User: The target is a MAG6450 family protein from Lactobacillaceae.

Target sequence: MSHKSLKKLTDKDQAPTTGIVSKLTDKDHSSVKFKLSIEGTLDSSYGFKNLRTTDAKAFSQFLIKTVGRELTITQAEDLFLRTDGPHGPKNEEEFYGETRKMMHFDNGSRDFRIHGYYNDDSYFVICRIDPHHKFKY

Starting nanobody, numbered sequentially: QVQLQESGGGLVQAGGSLRLSCAASGSISSISRMGWYRQAPGKEREFVAAIIETGITLYADSVKGRFTISRDNAKNTVYLQMNSLKPEDTAVYYCAVRLSGSGNDLYWGQGTQVTVSS

Co-folded model of the target and the binder:
């Protein structure tokens, strides 16, 4: 099955004259750009304070290759997603007061990983930066 | 349920070029990612290049600017144009694909030898 899910929807008759009417389409991850957010302190062993200079460059490469390319969420996942390695539903963890479905991305290198989940606005919330693939599932 | 057939390997002088091809067949609805990996004797398999269905590419730093990946979605075929070859590029090159909806699982070809003599 091809990775498509663009749906064409029309807003009912709500609509007057504003740019809000342009939201008549039902959006999915193939049309939403990949973006990051920070919503709390990262996992203490995998936060920004633990990054050496080369690790910070690896994180920068992840940003260049995703946000810098204006990738959609689907495109970023097709290139960098690794979360099915351990076992789909077993990727759940407690972060920021709730059980989150954690996703693991690489940056094209063998070792670099970044872990997080999508919030309600479809931003990828960063929870761990693991430049050397040391996190154990 | 997916079969991958690589071709185009061989022996070439440093500075030369080769073009690898890999055709996917079998029970395939779509292929979200096609790519190339390589393994030199005594080393771990390493990523070379990938291309997703929309044509967006990713390259290892060691090959950027010298190698070009492309795909033909109608033929389920991926190509690797390798230019300015160096002895360090000597390896078995493996085609790998990810099917839509299969998660991170990669299906692998049997590999094709590339040997670059100095």

All structures and binding effects here are computed, and none is measured.

In a hypothetical where the binder acquires S30Y+S102N, which direction would binding move?

Expert: Sharply downward, most likely. Neither S30 in CDR1 nor S102 in CDR3 holds a steady contact with the target, and the mutant has no reliably predicted binding position. The contacts don't explain the drop, and neither swap can be singled out. The starting design remains the reference.

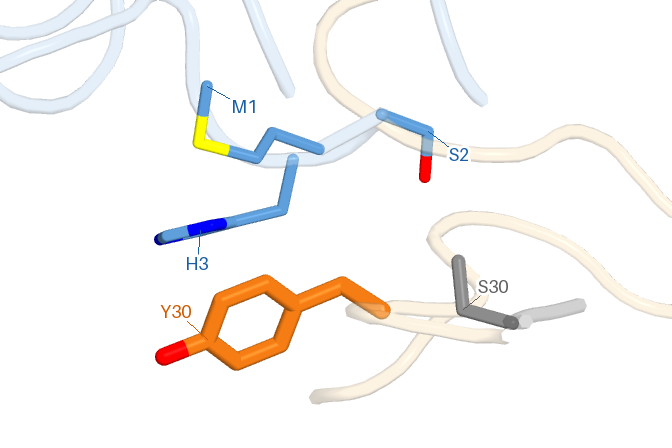
S30Y near target M1, S2 and H3, with the old side chain gray, the new one orange and target residues blue. Each close-up shows one of several predicted models, with close polar atoms joined by dashes; the text counts only contacts that most of the models share.

User: I'm thinking about S29M+R33K for the binder. Worth it?

Expert: Probably not; binding is predicted to fall steeply. In CDR1, S29 has no lasting contact, while R33 hydrogen-bonds to the backbone of target L79. The mutant's placement is too uncertain to read. Lysine keeps the charge but lacks arginine's broad hydrogen-bonding head, which may matter, though S29M could also contribute.

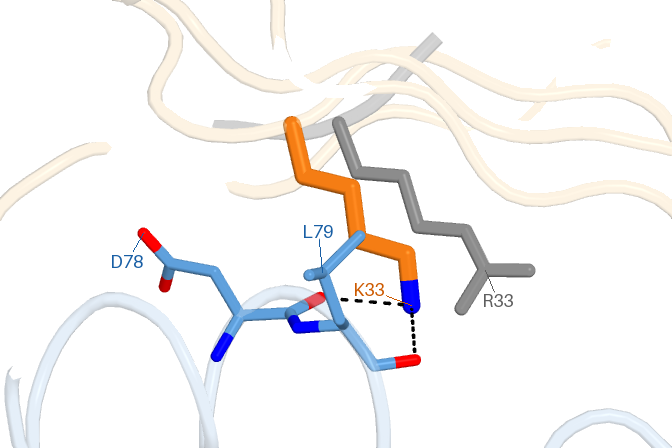
R33K beside target D78 and L79.

User: Determine whether binding rises after L58D+N104Y.

Expert: Yes, it is predicted to rise. In CDR2, D58 keeps leucine's contacts with target K65 and F80 and adds a salt bridge to K65, a natural pairing of opposite charges. In CDR3, N104 lies against target D84, whereas Y104 rests on T83. Binder R33 and R98 gain hydrogen bonds to the backbone of target D78 and E77 respectively, and framework F47 meets target G108. The swaps share the credit, and this mutant becomes the reference.

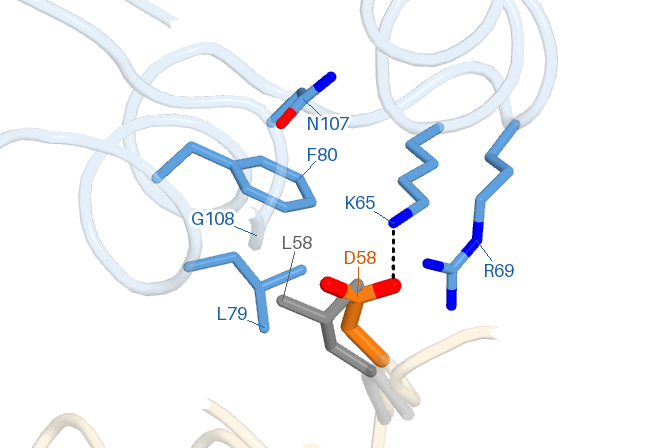
L58D among target K65, R69, L79, F80, N107 and G108.

User: What's the verdict on S32G?

Expert: Favourable: predicted binding improves. This CDR1 position only grazes target D78 before and after, so the effect looks indirect. Binder S102 and G103 gain hydrogen bonds to target T83, Y104 now lies against target G85 and P86, and R98 approaches the similarly charged target R82. The bond from binder R33 to target D78 goes, as does framework packing against target G108 and R110. Glycine may give the loops room to settle differently. The reference now carries S32G+L58D+N104Y.

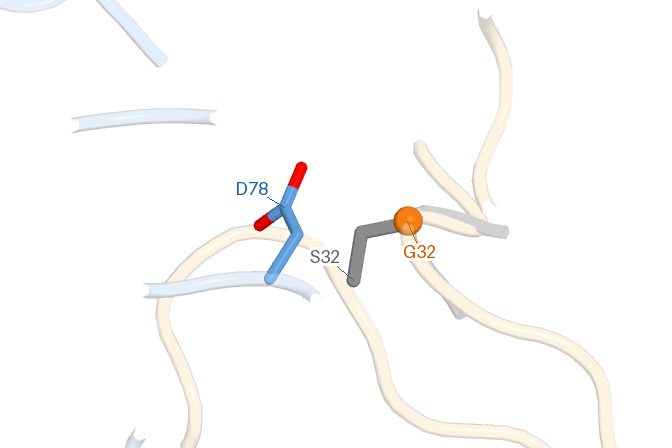
S32G next to target D78.

User: If the reference acquires Y104W, which way would binding move?

Expert: Downward, most likely. Tryptophan leaves tyrosine's site on target G85 and P86 for L81, T83 and M103, and its backbone bonds to T83. Meanwhile, binder S102 and G103 lose their bonds to that threonine. The larger ring seems to find a new site at the expense of the loop's arrangement.

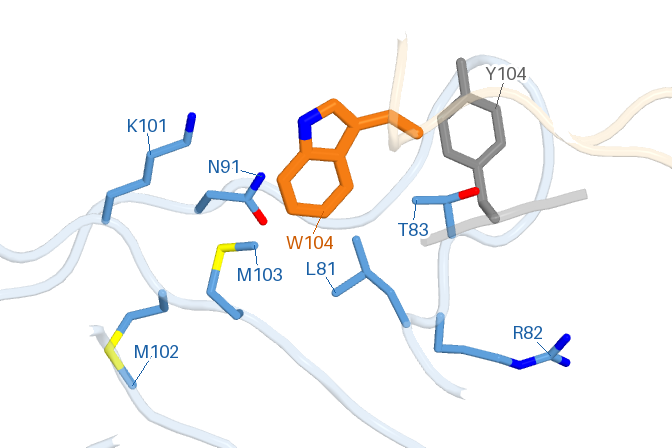
Y104W, with the old binder overlaid on the new pose, among target L81, R82, T83, N91, K101, M102 and M103.

User: Would S102G be worth making?

Expert: Probably not; a large fall in binding is predicted. Binder S102 bonds to target T83 through its backbone, but glycine holds no steady contact. Neighbouring G103 loses its bond too, and Y104 moves from target G85 to T83. Glycine could make the same backbone bond, so its extra flexibility may be what unsettles the loop.

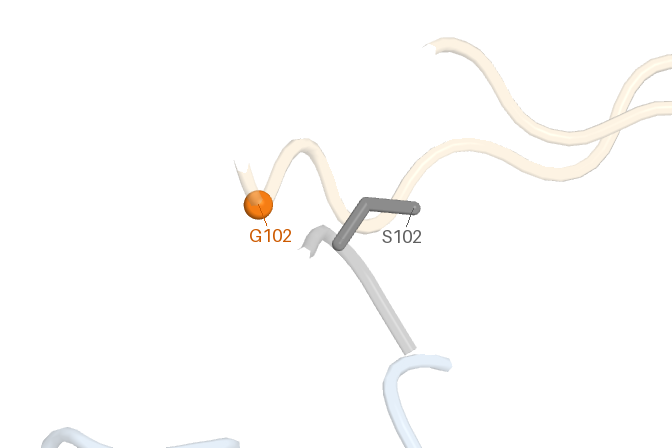
S102G, with no target residue close enough to be drawn.

User: Does binding rise after G103P?

Expert: No, it is expected to fall sharply. Binder G103 forms a backbone-to-backbone hydrogen bond with target T83, while proline sits against target L81 instead. Binder S102 also lets go of T83, and I56 loses target Q75. Proline has no backbone NH and a restricted shape, and either could disrupt this pairing.

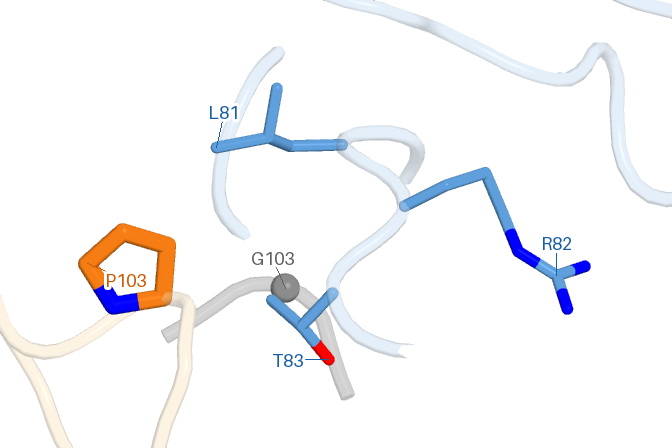
G103P beside target L81, R82 and T83.

User: What's the verdict on I56V+Y104H?

Expert: Unfavourable, with much weaker predicted binding. In CDR2, I56 nestles against target L71 and Q75; the shorter valine keeps Q75 but trades L71 for L79. H104 moves from target G85 and P86 to T83 and D84, and binder S102 and G103 lose their bonds to T83. Both side chains shrink and may fit less well, but their effects can't be separated.

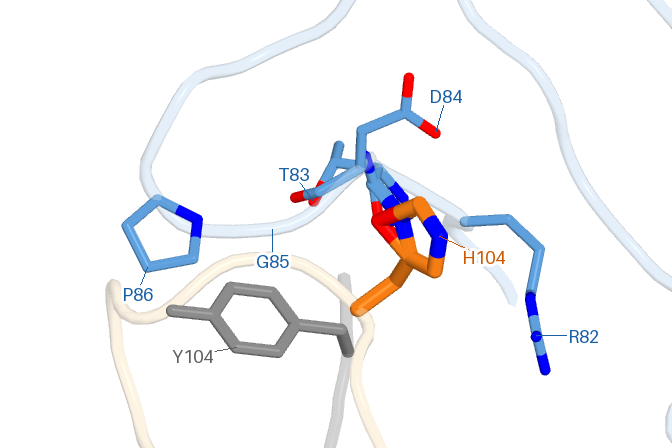
Y104H near target R82, T83, D84, G85 and P86.

User: Suppose the reference acquires R98F. Where does binding go?

Expert: Far downward, most likely. In CDR3, R98 hydrogen-bonds to the backbone of target L81, while phenylalanine makes no lasting contact. The binder shifts, and its S102 and G103 detach from target T83. Removing the positive charge near target R82 might look helpful, but the arginine's hydrogen bond appears to matter more.

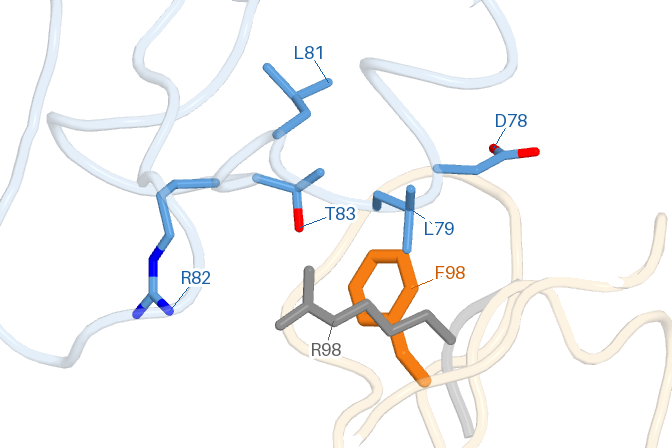
R98F with target D78, L79, L81, R82 and T83.

User: I'm considering I56T. Worth it?

Expert: Probably not; binding is predicted to drop a long way. Isoleucine fits against target L71 and Q75, whereas threonine only brushes them, along with R69 and L79. The bonds from binder S102 and G103 to target T83 also disappear. This patch seems to need more hydrophobic bulk than threonine offers.

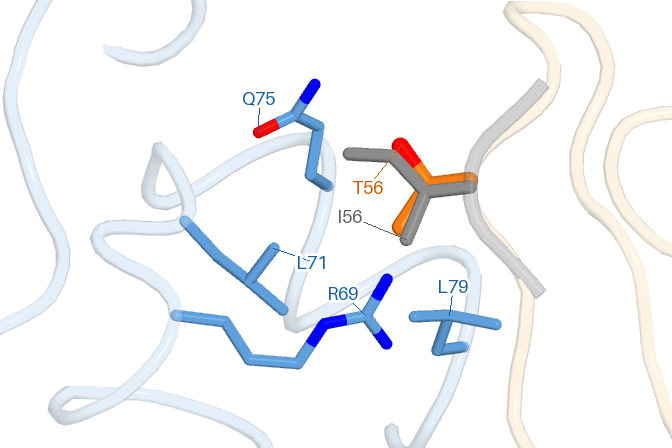
I56T among target R69, L71, Q75 and L79.

User: Determine whether G103N raises binding.

Expert: No, predicted binding falls. Asparagine loses glycine's backbone bond to target T83 and finds no steady replacement. Binder S102 loses T83 as well, and Y104 slips off target G85. Binder R98 gains bonds to the backbone of target E77 and D78, apparently without compensating. The loop may need a shape that glycine adopts most easily.

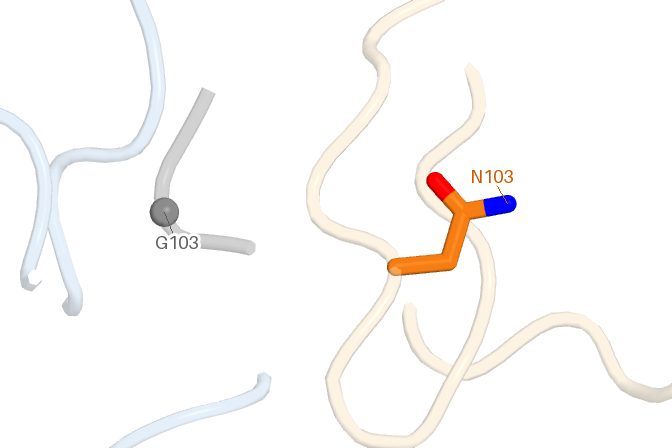
G103N, with the old binder overlaid on the new pose and no target residue near enough to draw.

User: And the verdict on S100K+S102G?

Expert: Unfavourable: computed binding is far weaker. In CDR3, K100 only skims target D78, as serine does, and forms no salt bridge. Binder positions 102 and 103 lose their bonds to target T83, and Y104 leaves target G85. S102G alone already gives a large predicted loss, so lysine's own effect is unclear, beyond failing to rescue it.

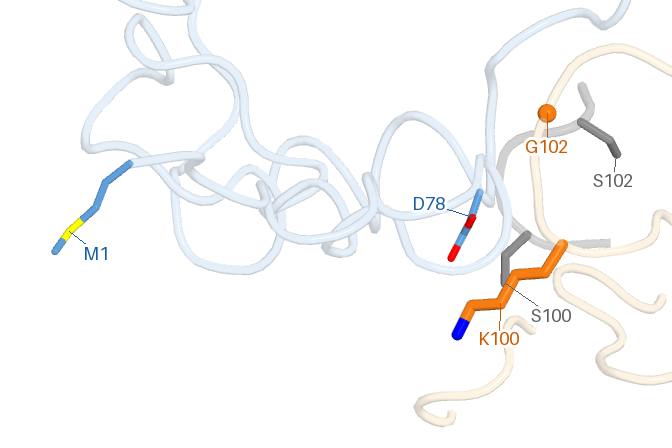
S100K+S102G with target M1 and D78.

User: In a hypothetical where the reference acquires R33Q, which direction would binding move?

Expert: Steeply downward, most likely. Glutamine keeps arginine's hydrogen bond to the backbone of target L79 and adds one to that of D78, so the contacts don't explain the loss. Arginine's reach, or its positive charge near the acidic D78, may be what counts.

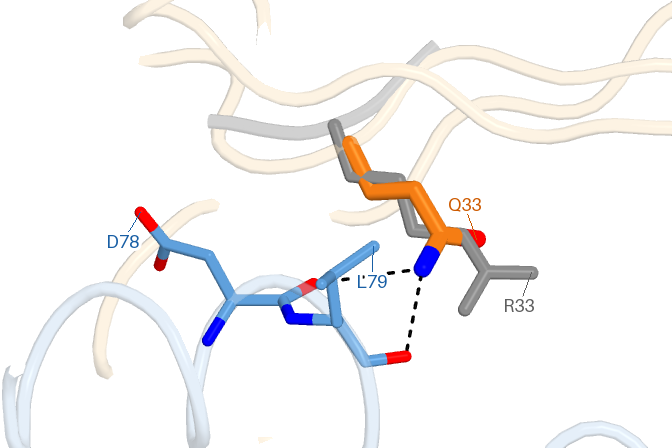
R33Q next to target D78 and L79.

User: Is G103F worth a try?

Expert: Probably not; a large loss of binding is predicted. Phenylalanine still bonds to target T83 through its backbone and adds packing against T83 and L81, but binder S102 loses its bond to T83. As with proline and asparagine, a side chain here seems to disturb the neighbouring residue, whatever contacts it makes itself.

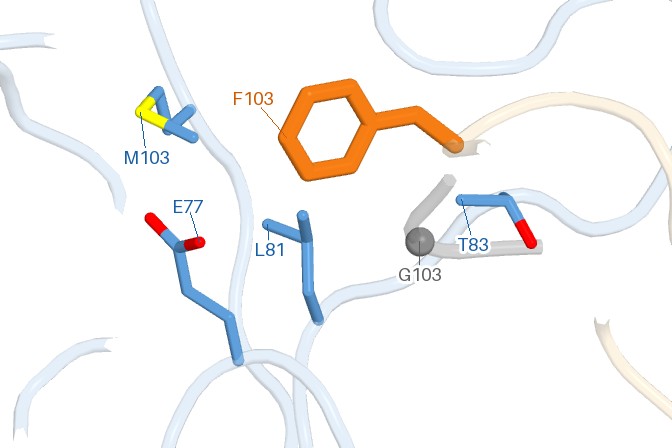
G103F, with the old binder overlaid on the new pose, near target E77, L81, T83 and M103.

User: Does binding go up after R98W?

Expert: No, it falls heavily in the prediction. Tryptophan loses arginine's bond to target L81 and makes only glancing contact with R82. The binder shifts, and its R33 takes over the L81 bond, but G103 parts from target T83 and Y104 from target G85 and P86. Like phenylalanine, this ring seems unable to replace a long, flexible hydrogen-bond donor.

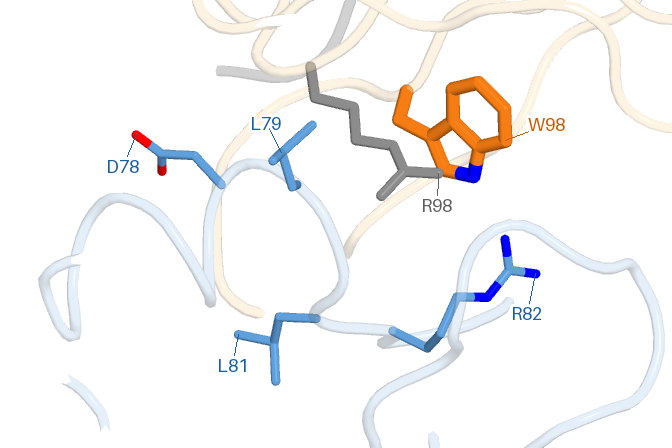
R98W beside target D78, L79, L81 and R82.

User: What's the verdict on I56V+S100R?

Expert: Unfavourable, with far weaker binding expected. R100 turns serine's faint contact with target D78 into a salt bridge. However, V56 keeps only target L71, losing Q75, and binder S102 and G103 lose their bonds to target T83. Neither swap is isolated, but the new charge pair does not guarantee a better interface.

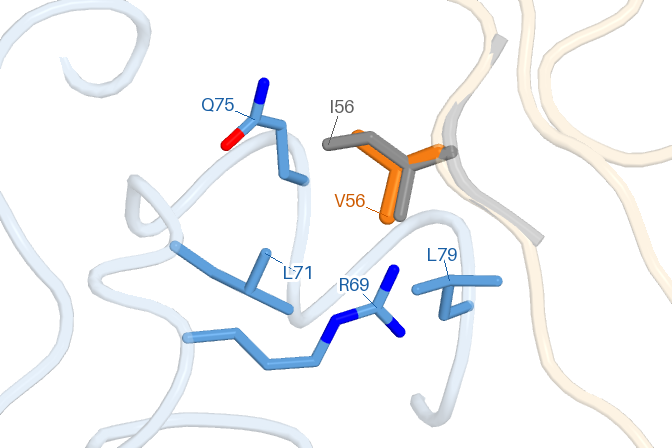
I56V among target R69, L71, Q75 and L79.

User: If the reference acquires R33H, which way does binding move?

Expert: Strongly downward, most likely. Like glutamine, histidine keeps the bond to the backbone of target L79 and adds one to D78. Here binder S102 and G103 also lose target T83, and Y104 loses target P86. Histidine is shorter than arginine and mostly neutral, which again suggests that hydrogen bonding alone is not enough.

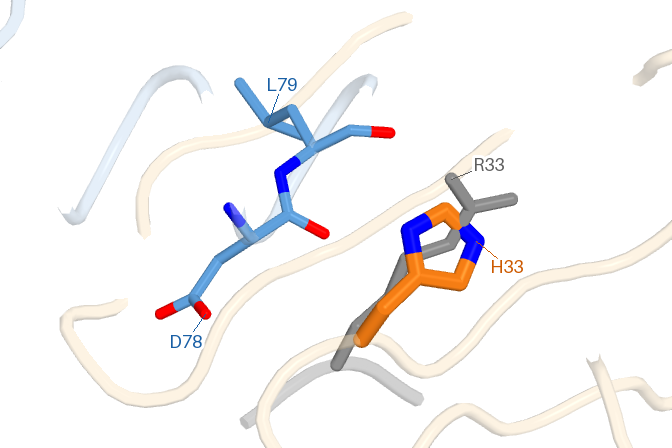
R33H beside target D78 and L79.

User: Which design comes out best, and what does this target want from a binder?

Expert: The best carries S32G+L58D+N104Y. It is predicted to bind far better than the starting design, with a confidently modelled interface.

Final sequence: QVQLQESGGGLVQAGGSLRLSCAASGSISSIGRMGWYRQAPGKEREFVAAIIETGITDYADSVKGRFTISRDNAKNTVYLQMNSLKPEDTAVYYCAVRLSGSGYDLYWGQGTQVTVSS

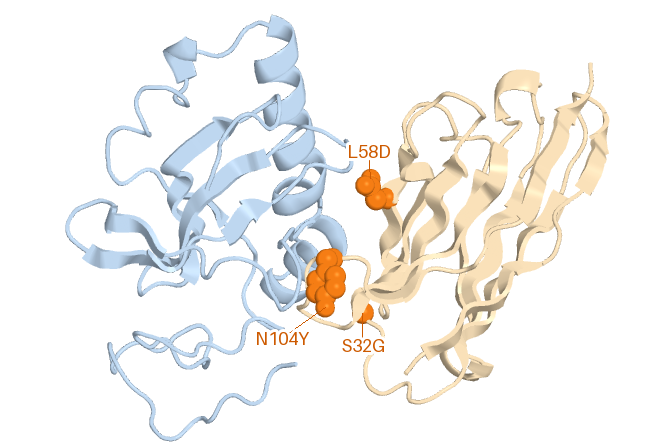
The final complex, with the target pale blue, the binder pale orange and side chains that differ from the start as orange spheres.

The predictions favour arginine at binder positions 33 and 98, reaching the backbone of target L79 and L81. In CDR2, they favour hydrophobic isoleucine at 56 against target L71 and Q75, and support aspartate at 58 opposite target K65, though its gain comes jointly with N104Y. Binder I52 against target Q75, D78 and L79, T57 bonded to target R69, and framework E44 paired with target R110 also contribute contacts, but are untested.

In CDR3, the predictions favour a loop lying closely along the target: binder G101 bonded to target D78, S102 and G103 bonded to target T83, and Y104 against target G85 and P86. Glycine at binder position 32 appears to help this arrangement indirectly.

They argue against replacing either arginine, a small polar residue at 56, glycine at 102, a side chain at 103 and tryptophan at 104. Added contacts repeatedly fail to improve predicted binding when the loop loses its hold on target T83.